The target is an archaeal ArsR family transcriptional regulator.

Target sequence: MSRCSKENLEKIKANILRIIYDESPKAISALEIANIEVRDKEFVLKLLREMEMSNLVKNVTNKFSRKSYWAMTDQTYNKYKELL

Starting antibody Fv, numbered sequentially along each chain: VH: DVQLQESGPSLVKPSQTLSLTCSVTGDSITNHHWSWIRKFPGNRLEYMGYVDYNGRTVYNPSLKSRISITRDTSKNQYYLDLNSVTTEDTATYYCANRRLEYWGQGTLVTVSA VL: DIVLTQSPATLSVTPGNSVSLSCRASQSIDPFLHWYQQKSHESPRLLIKYSRVRVSGIPSRFRGRGRGTRFRLSINSVETEDFGMYFCQQNGKFVFTFGGGTKLEIK

All structures and outcomes here come from computation, and no affinity has been measured.

## Candidate 1

VH Y53L, VL Y50G and VL F94Y — predicted call: far worse. In the starting template, VH Tyr53 rests on target Ser24, Pro25 and Tyr77. VL Tyr50 covers target Ile19 and Ile36 and hydrogen-bonds to Asp22, while VL Phe94 meets target Glu82 and Leu84. The candidate cannot be placed reliably, so its contacts are unknown.

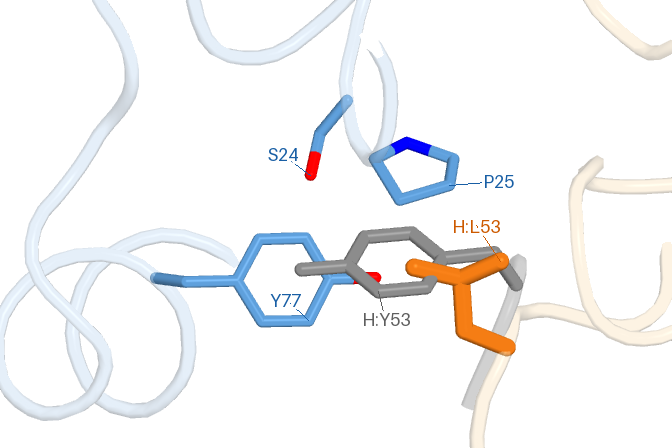
VH Y53L near target Ser24, Pro25 and Tyr77, with the old side chain gray, the new one orange and the target blue. The close-ups each come from a single predicted structure, whose polar contacts are dashed; only those that persist from model to model count as bonds in the text.

## Candidate 2

Against the target, VH Y53K with VL Y50N makes for a much weaker predicted binder. Again no dependable pose emerges. Both mutations swap a contacting ring for a polar side chain, plausibly giving up nonpolar surface.

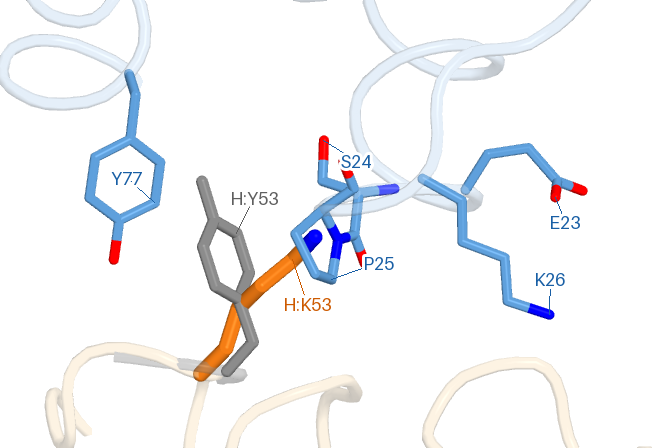
VH Y53K, laid onto the template's pose, near target Glu23 through Lys26 and Tyr77.

## Candidate 3

Per the model, binding after VL F32L and VL F96I moves downward. VL Phe32 spans target Asn15, Arg18 and Ile19, whereas the smaller leucine keeps only Arg18. VL Ile96 loses the phenylalanine's contact with target Glu82. Either loss could contribute.

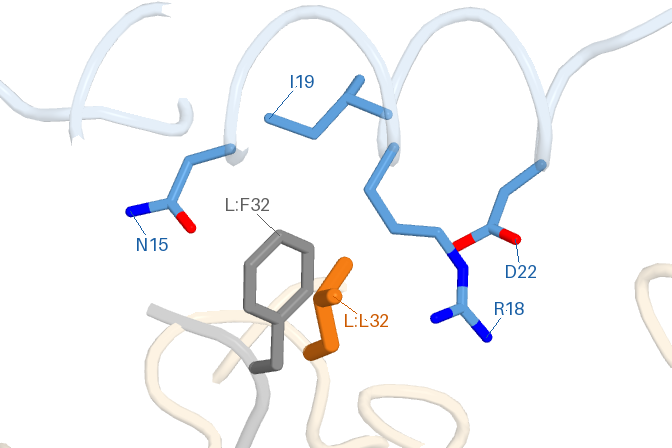
VL F32L beside target Asn15, Arg18, Ile19 and Asp22.

## Candidate 4

In silico, affinity with VH H32D, VH R56G and VL N91S improves, and this becomes the template. VH Asp32 sits against target Pro25, which histidine only grazed. VH Gly56 gives up arginine's packing and hydrogen bond with target Tyr77, and VL Ser91 preserves the hydrogen bonds to target Arg18 and Asp22. Nearby, VH His33 gains hydrogen bonds to target Ser24. The credit cannot be divided among the mutations.

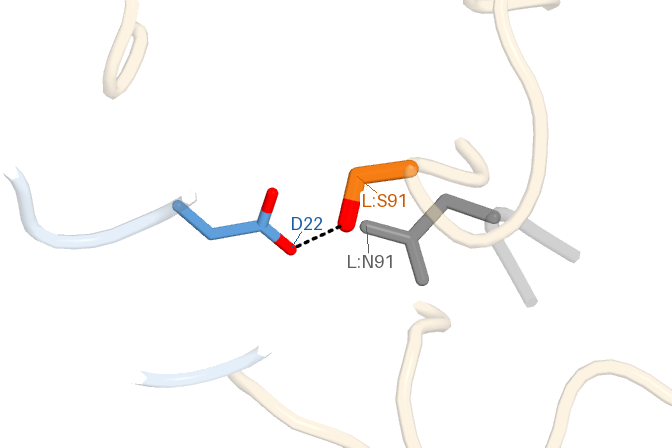
VL N91S beside target Asp22.

## Candidate 5

Computationally, the binder carrying VH H33F binds more favorably than the template and replaces it. Phenylalanine, in CDR-H1, packs against target Ser24, Pro25 and Tyr77 as histidine did, but cannot keep its hydrogen bonds to Ser24. VH Tyr50 gains a hydrogen bond to target Tyr77. This lone mutation suggests that a nonpolar ring suits the proline and tyrosine surface better than a polar one.

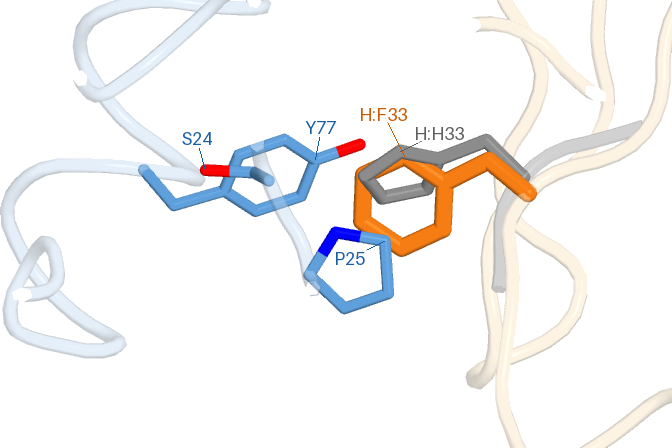
VH H33F beside target Ser24, Pro25 and Tyr77.

## Candidate 6

VL R52W — predicted call: about the same, so the template stays. Tryptophan retains arginine's contact with target Val38 and adds Asn35. Neither positive charge nor extra bulk seems decisive at this CDR-L2 position.

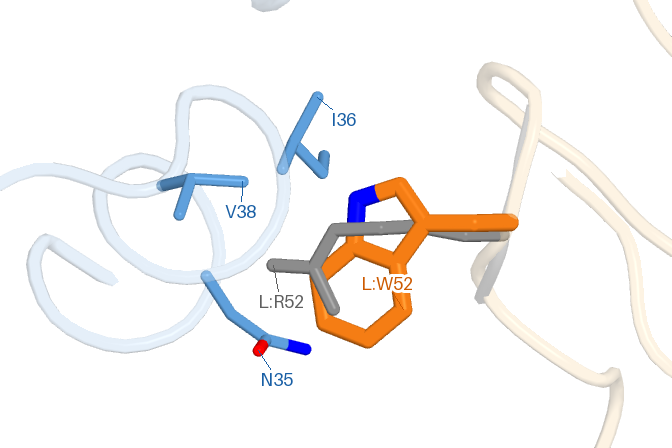
VL R52W beside target Asn35, Ile36 and Val38.

## Candidate 7

VH D32N, VH F33Y and VL F32W make for a far poorer binder in the prediction. VH Asn32 leans on target Pro25, and VH Tyr33 keeps the phenylalanine's partners. VL Trp32 gains a hydrogen bond to target Asp22 but leaves Asn15 and Ile19. The larger ring may fit this helical surface badly, though the added hydroxyl at VH 33 could also be costly.

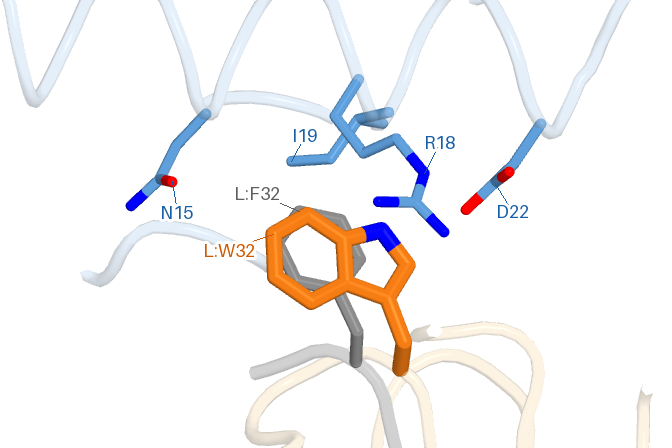
VL F32W beside target Asn15, Arg18, Ile19 and Asp22.

## Candidate 8

Modelled binding after VH D32A, VL F32L and VL R52V moves sharply downward. VH Ala32, like the aspartate in this template, only brushes target Pro25. VL Leu32 holds target Arg18 and Ile19 but loses Asn15, and VL Val52 no longer reaches target Val38. These modest losses do not fully explain so large a drop.

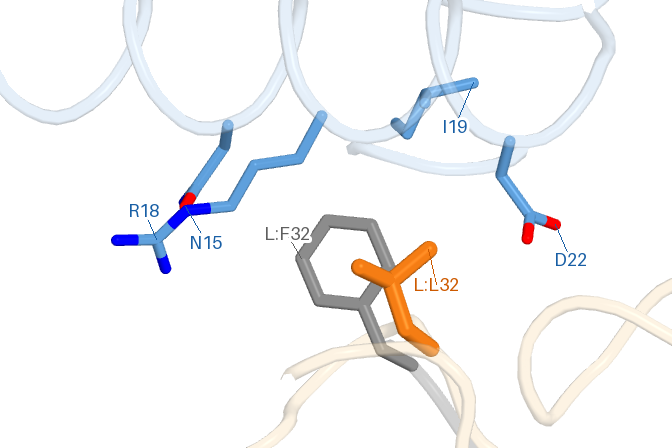
VL F32L beside target Asn15, Arg18, Ile19 and Asp22.

## Candidate 9

With VH F33L, VH Y50F and VL S91N, computed affinity declines steeply. VH Leu33 only skims the patch of target Ser24, Pro25 and Tyr77. VH Phe50 lacks the hydroxyl that bonded to target Tyr21 and Tyr77, and VH Asp52 also lets go of Tyr77. The restored VL Asn91 still bonds to target Asp22, making the VH mutations the likelier cause.

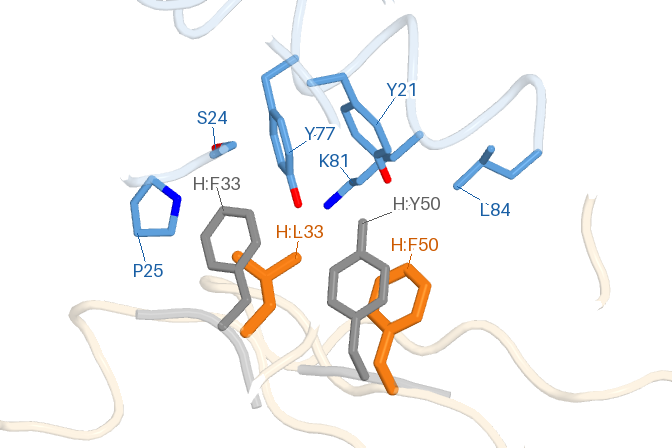
VH F33L and Y50F near target Tyr21, Ser24, Pro25, Tyr77, Lys81 and Leu84.

## Candidate 10

The binder carrying VH N31G and VH R98H is predicted to bind comparably to the template, which is retained. VH 31 hardly meets target Pro25 before or after. In CDR-H3, VH His98 keeps arginine's packing on target Tyr21 and Asp22 and its bond to the Tyr21 backbone, losing the one to Ser24. A full positive charge appears dispensable here.

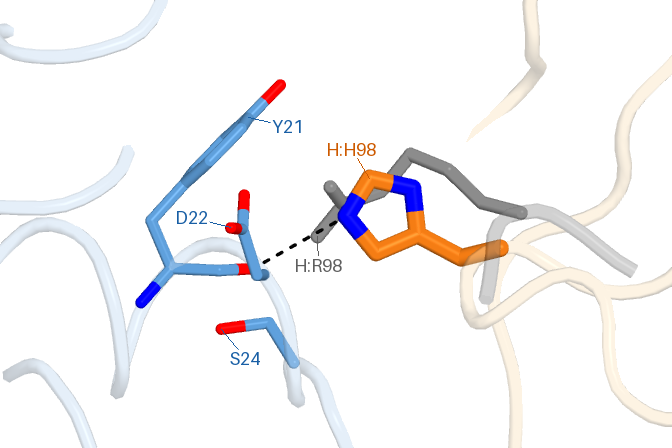
VH R98H beside target Tyr21, Asp22 and Ser24.

## Candidate 11

VH D32V, VH R98N and VL F32H — predicted call: much worse. No trustworthy pose is available to explain it. Shortening VH 98 and making VL 32 polar could both weaken packing around target Arg18 to Asp22, and a cost from VH Val32 cannot be excluded.

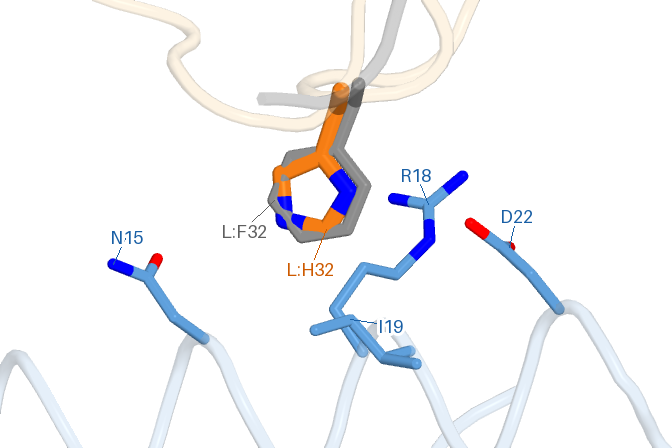
VL F32H near target Asn15, Arg18, Ile19 and Asp22.

## Candidate 12

VH R98H with VL F96L makes for a better predicted binder and becomes the template. VH His98 packs against target Tyr21, Asp22 and now Ser24, keeping the bond to the Ser24 backbone but losing that to Tyr21. VL 96 has no persistent target contact with either side chain. Since R98H gave no gain alongside VH N31G, VL Leu96 may help indirectly, but the contacts do not show how.

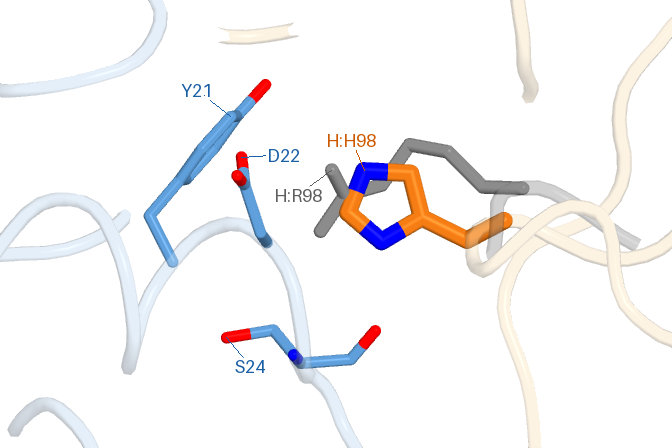
VH R98H beside target Tyr21, Asp22 and Ser24.

## Candidate 13

Per the model, binding after VH F33Y, VH H98S and VL V53M falls a long way. VH Tyr33 keeps target Ser24 but loses Pro25 and Tyr77, while VH Ser98 withdraws from target Tyr21 and Asp22. VH Tyr50 and Asp52 also lose their hydrogen bonds to target Tyr77. VL Met53 reaches target Ile36 better than valine did, apparently too little to compensate.

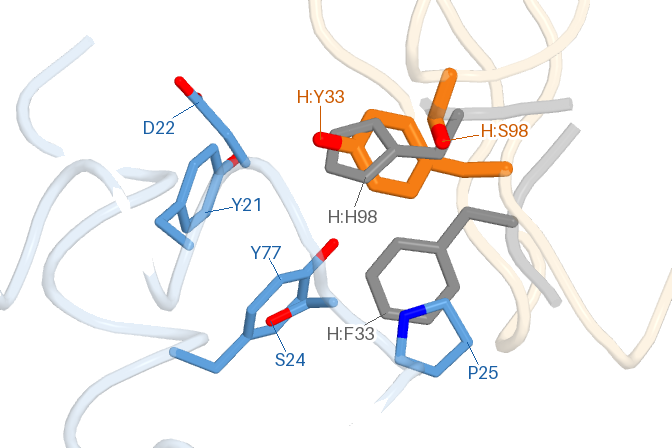
VH F33Y and H98S near target Tyr21, Asp22, Ser24, Pro25 and Tyr77.

## Candidate 14

In silico, affinity with VH D32E, VH Y53N and VL V53I is on par with the template, which stands. Both VH positions loosen from target Pro25, and VH Asn53 lacks tyrosine's hydrogen bond to target Asp74. VL Ile53 adds packing against target Asn35 and Ile36. Either the changes offset one another or VH Tyr53 matters little.

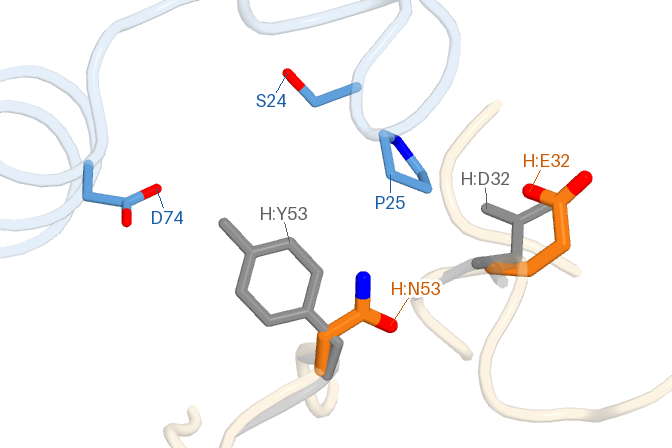
VH Y53N and D32E near target Ser24, Pro25 and Asp74.

## Candidate 15

Computationally, the binder carrying VH Y50N, VH R99K and VL F32L compares very unfavorably with the template. VH Asn50 loses tyrosine's hydrogen bonds to target Tyr21 and Tyr77. VH Lys99 forms a salt bridge with target Glu23 but gives up arginine's contacts with that residue's backbone and with Lys26. VL Leu32 keeps the phenylalanine's partners this time, so suspicion leans toward the VH mutations.

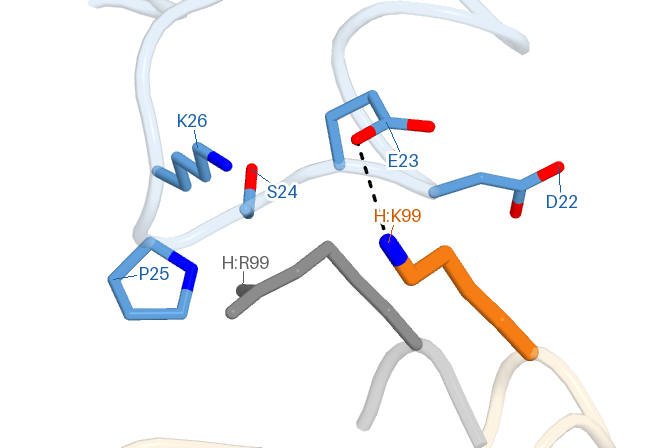
VH R99K beside target Asp22 through Lys26.

## Candidate 16

VL Y50K — predicted call: far worse. VL Tyr50 packs against target Ile19, Glu23 and Ile36 and hydrogen-bonds to Glu23. Lysine still touches the isoleucines and makes salt bridges with target Asp22 and Glu23, while VH His98 loses contacts with target Asp22 and Ser24. Charge pairing probably cannot replace a broad ring on these nonpolar side chains, which also fits the results with glycine and asparagine here.

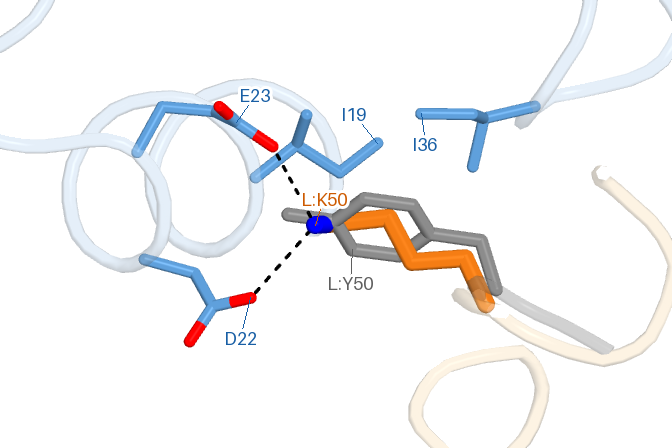
VL Y50K beside target Ile19, Asp22, Glu23 and Ile36.

## The best design and what the predictions favor

Candidate 12 is the overall best, with a confidently modelled interface and far better predicted binding than the start. It carries VH H32D, H33F, R56G and R98H, plus VL N91S and F96L.

Its sequence: VH: DVQLQESGPSLVKPSQTLSLTCSVTGDSITNDFWSWIRKFPGNRLEYMGYVDYNGGTVYNPSLKSRISITRDTSKNQYYLDLNSVTTEDTATYYCANHRLEYWGQGTLVTVSA VL: DIVLTQSPATLSVTPGNSVSLSCRASQSIDPFLHWYQQKSHESPRLLIKYSRVRVSGIPSRFRGRGRGTRFRLSINSVETEDFGMYFCQQSGKFVLTFGGGTKLEIK

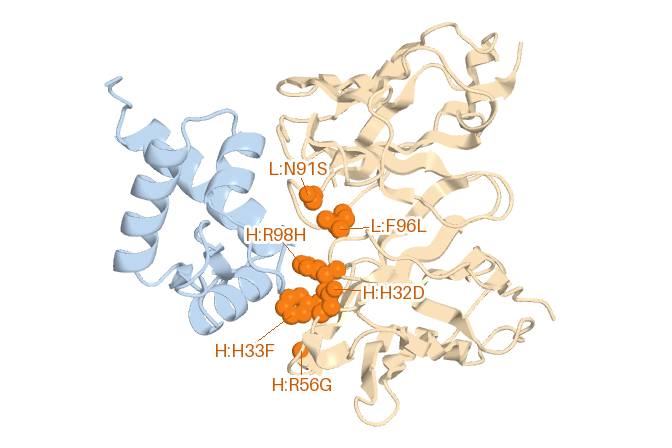
The whole final complex, with the target pale blue, the binder pale orange and side chains that differ from the start as orange spheres.

The predictions favor aromatic cover on the target's nonpolar patches. The firmest evidence, from single mutations, supports VH Phe33 on target Ser24, Pro25 and Tyr77, and VL Tyr50 on target Ile19 and Ile36. They also favor VL Phe32 across target Asn15, Arg18 and Ile19, though its replacements always come with other mutations.

Polar preferences are likewise inferred from combinations. They point to tyrosine at VH 50 to bond with target Tyr21 and Tyr77, histidine or arginine at VH 98 against target Tyr21 and Asp22, and arginine at VH 99 along target Glu23 and Lys26. Serine or asparagine at VL 91 supplies a hydrogen bond to target Asp22. VH 31, VH 53, VL 52 and VL 53 each tolerate at least some change.

On these predictions, avoid tyrosine or leucine at VH 33, short side chains at VH 98, and replacing VH Tyr50 or VL Phe32. Above all, avoid trading the VL Tyr50 ring for a salt bridge, however inviting target Asp22 and Glu23 look.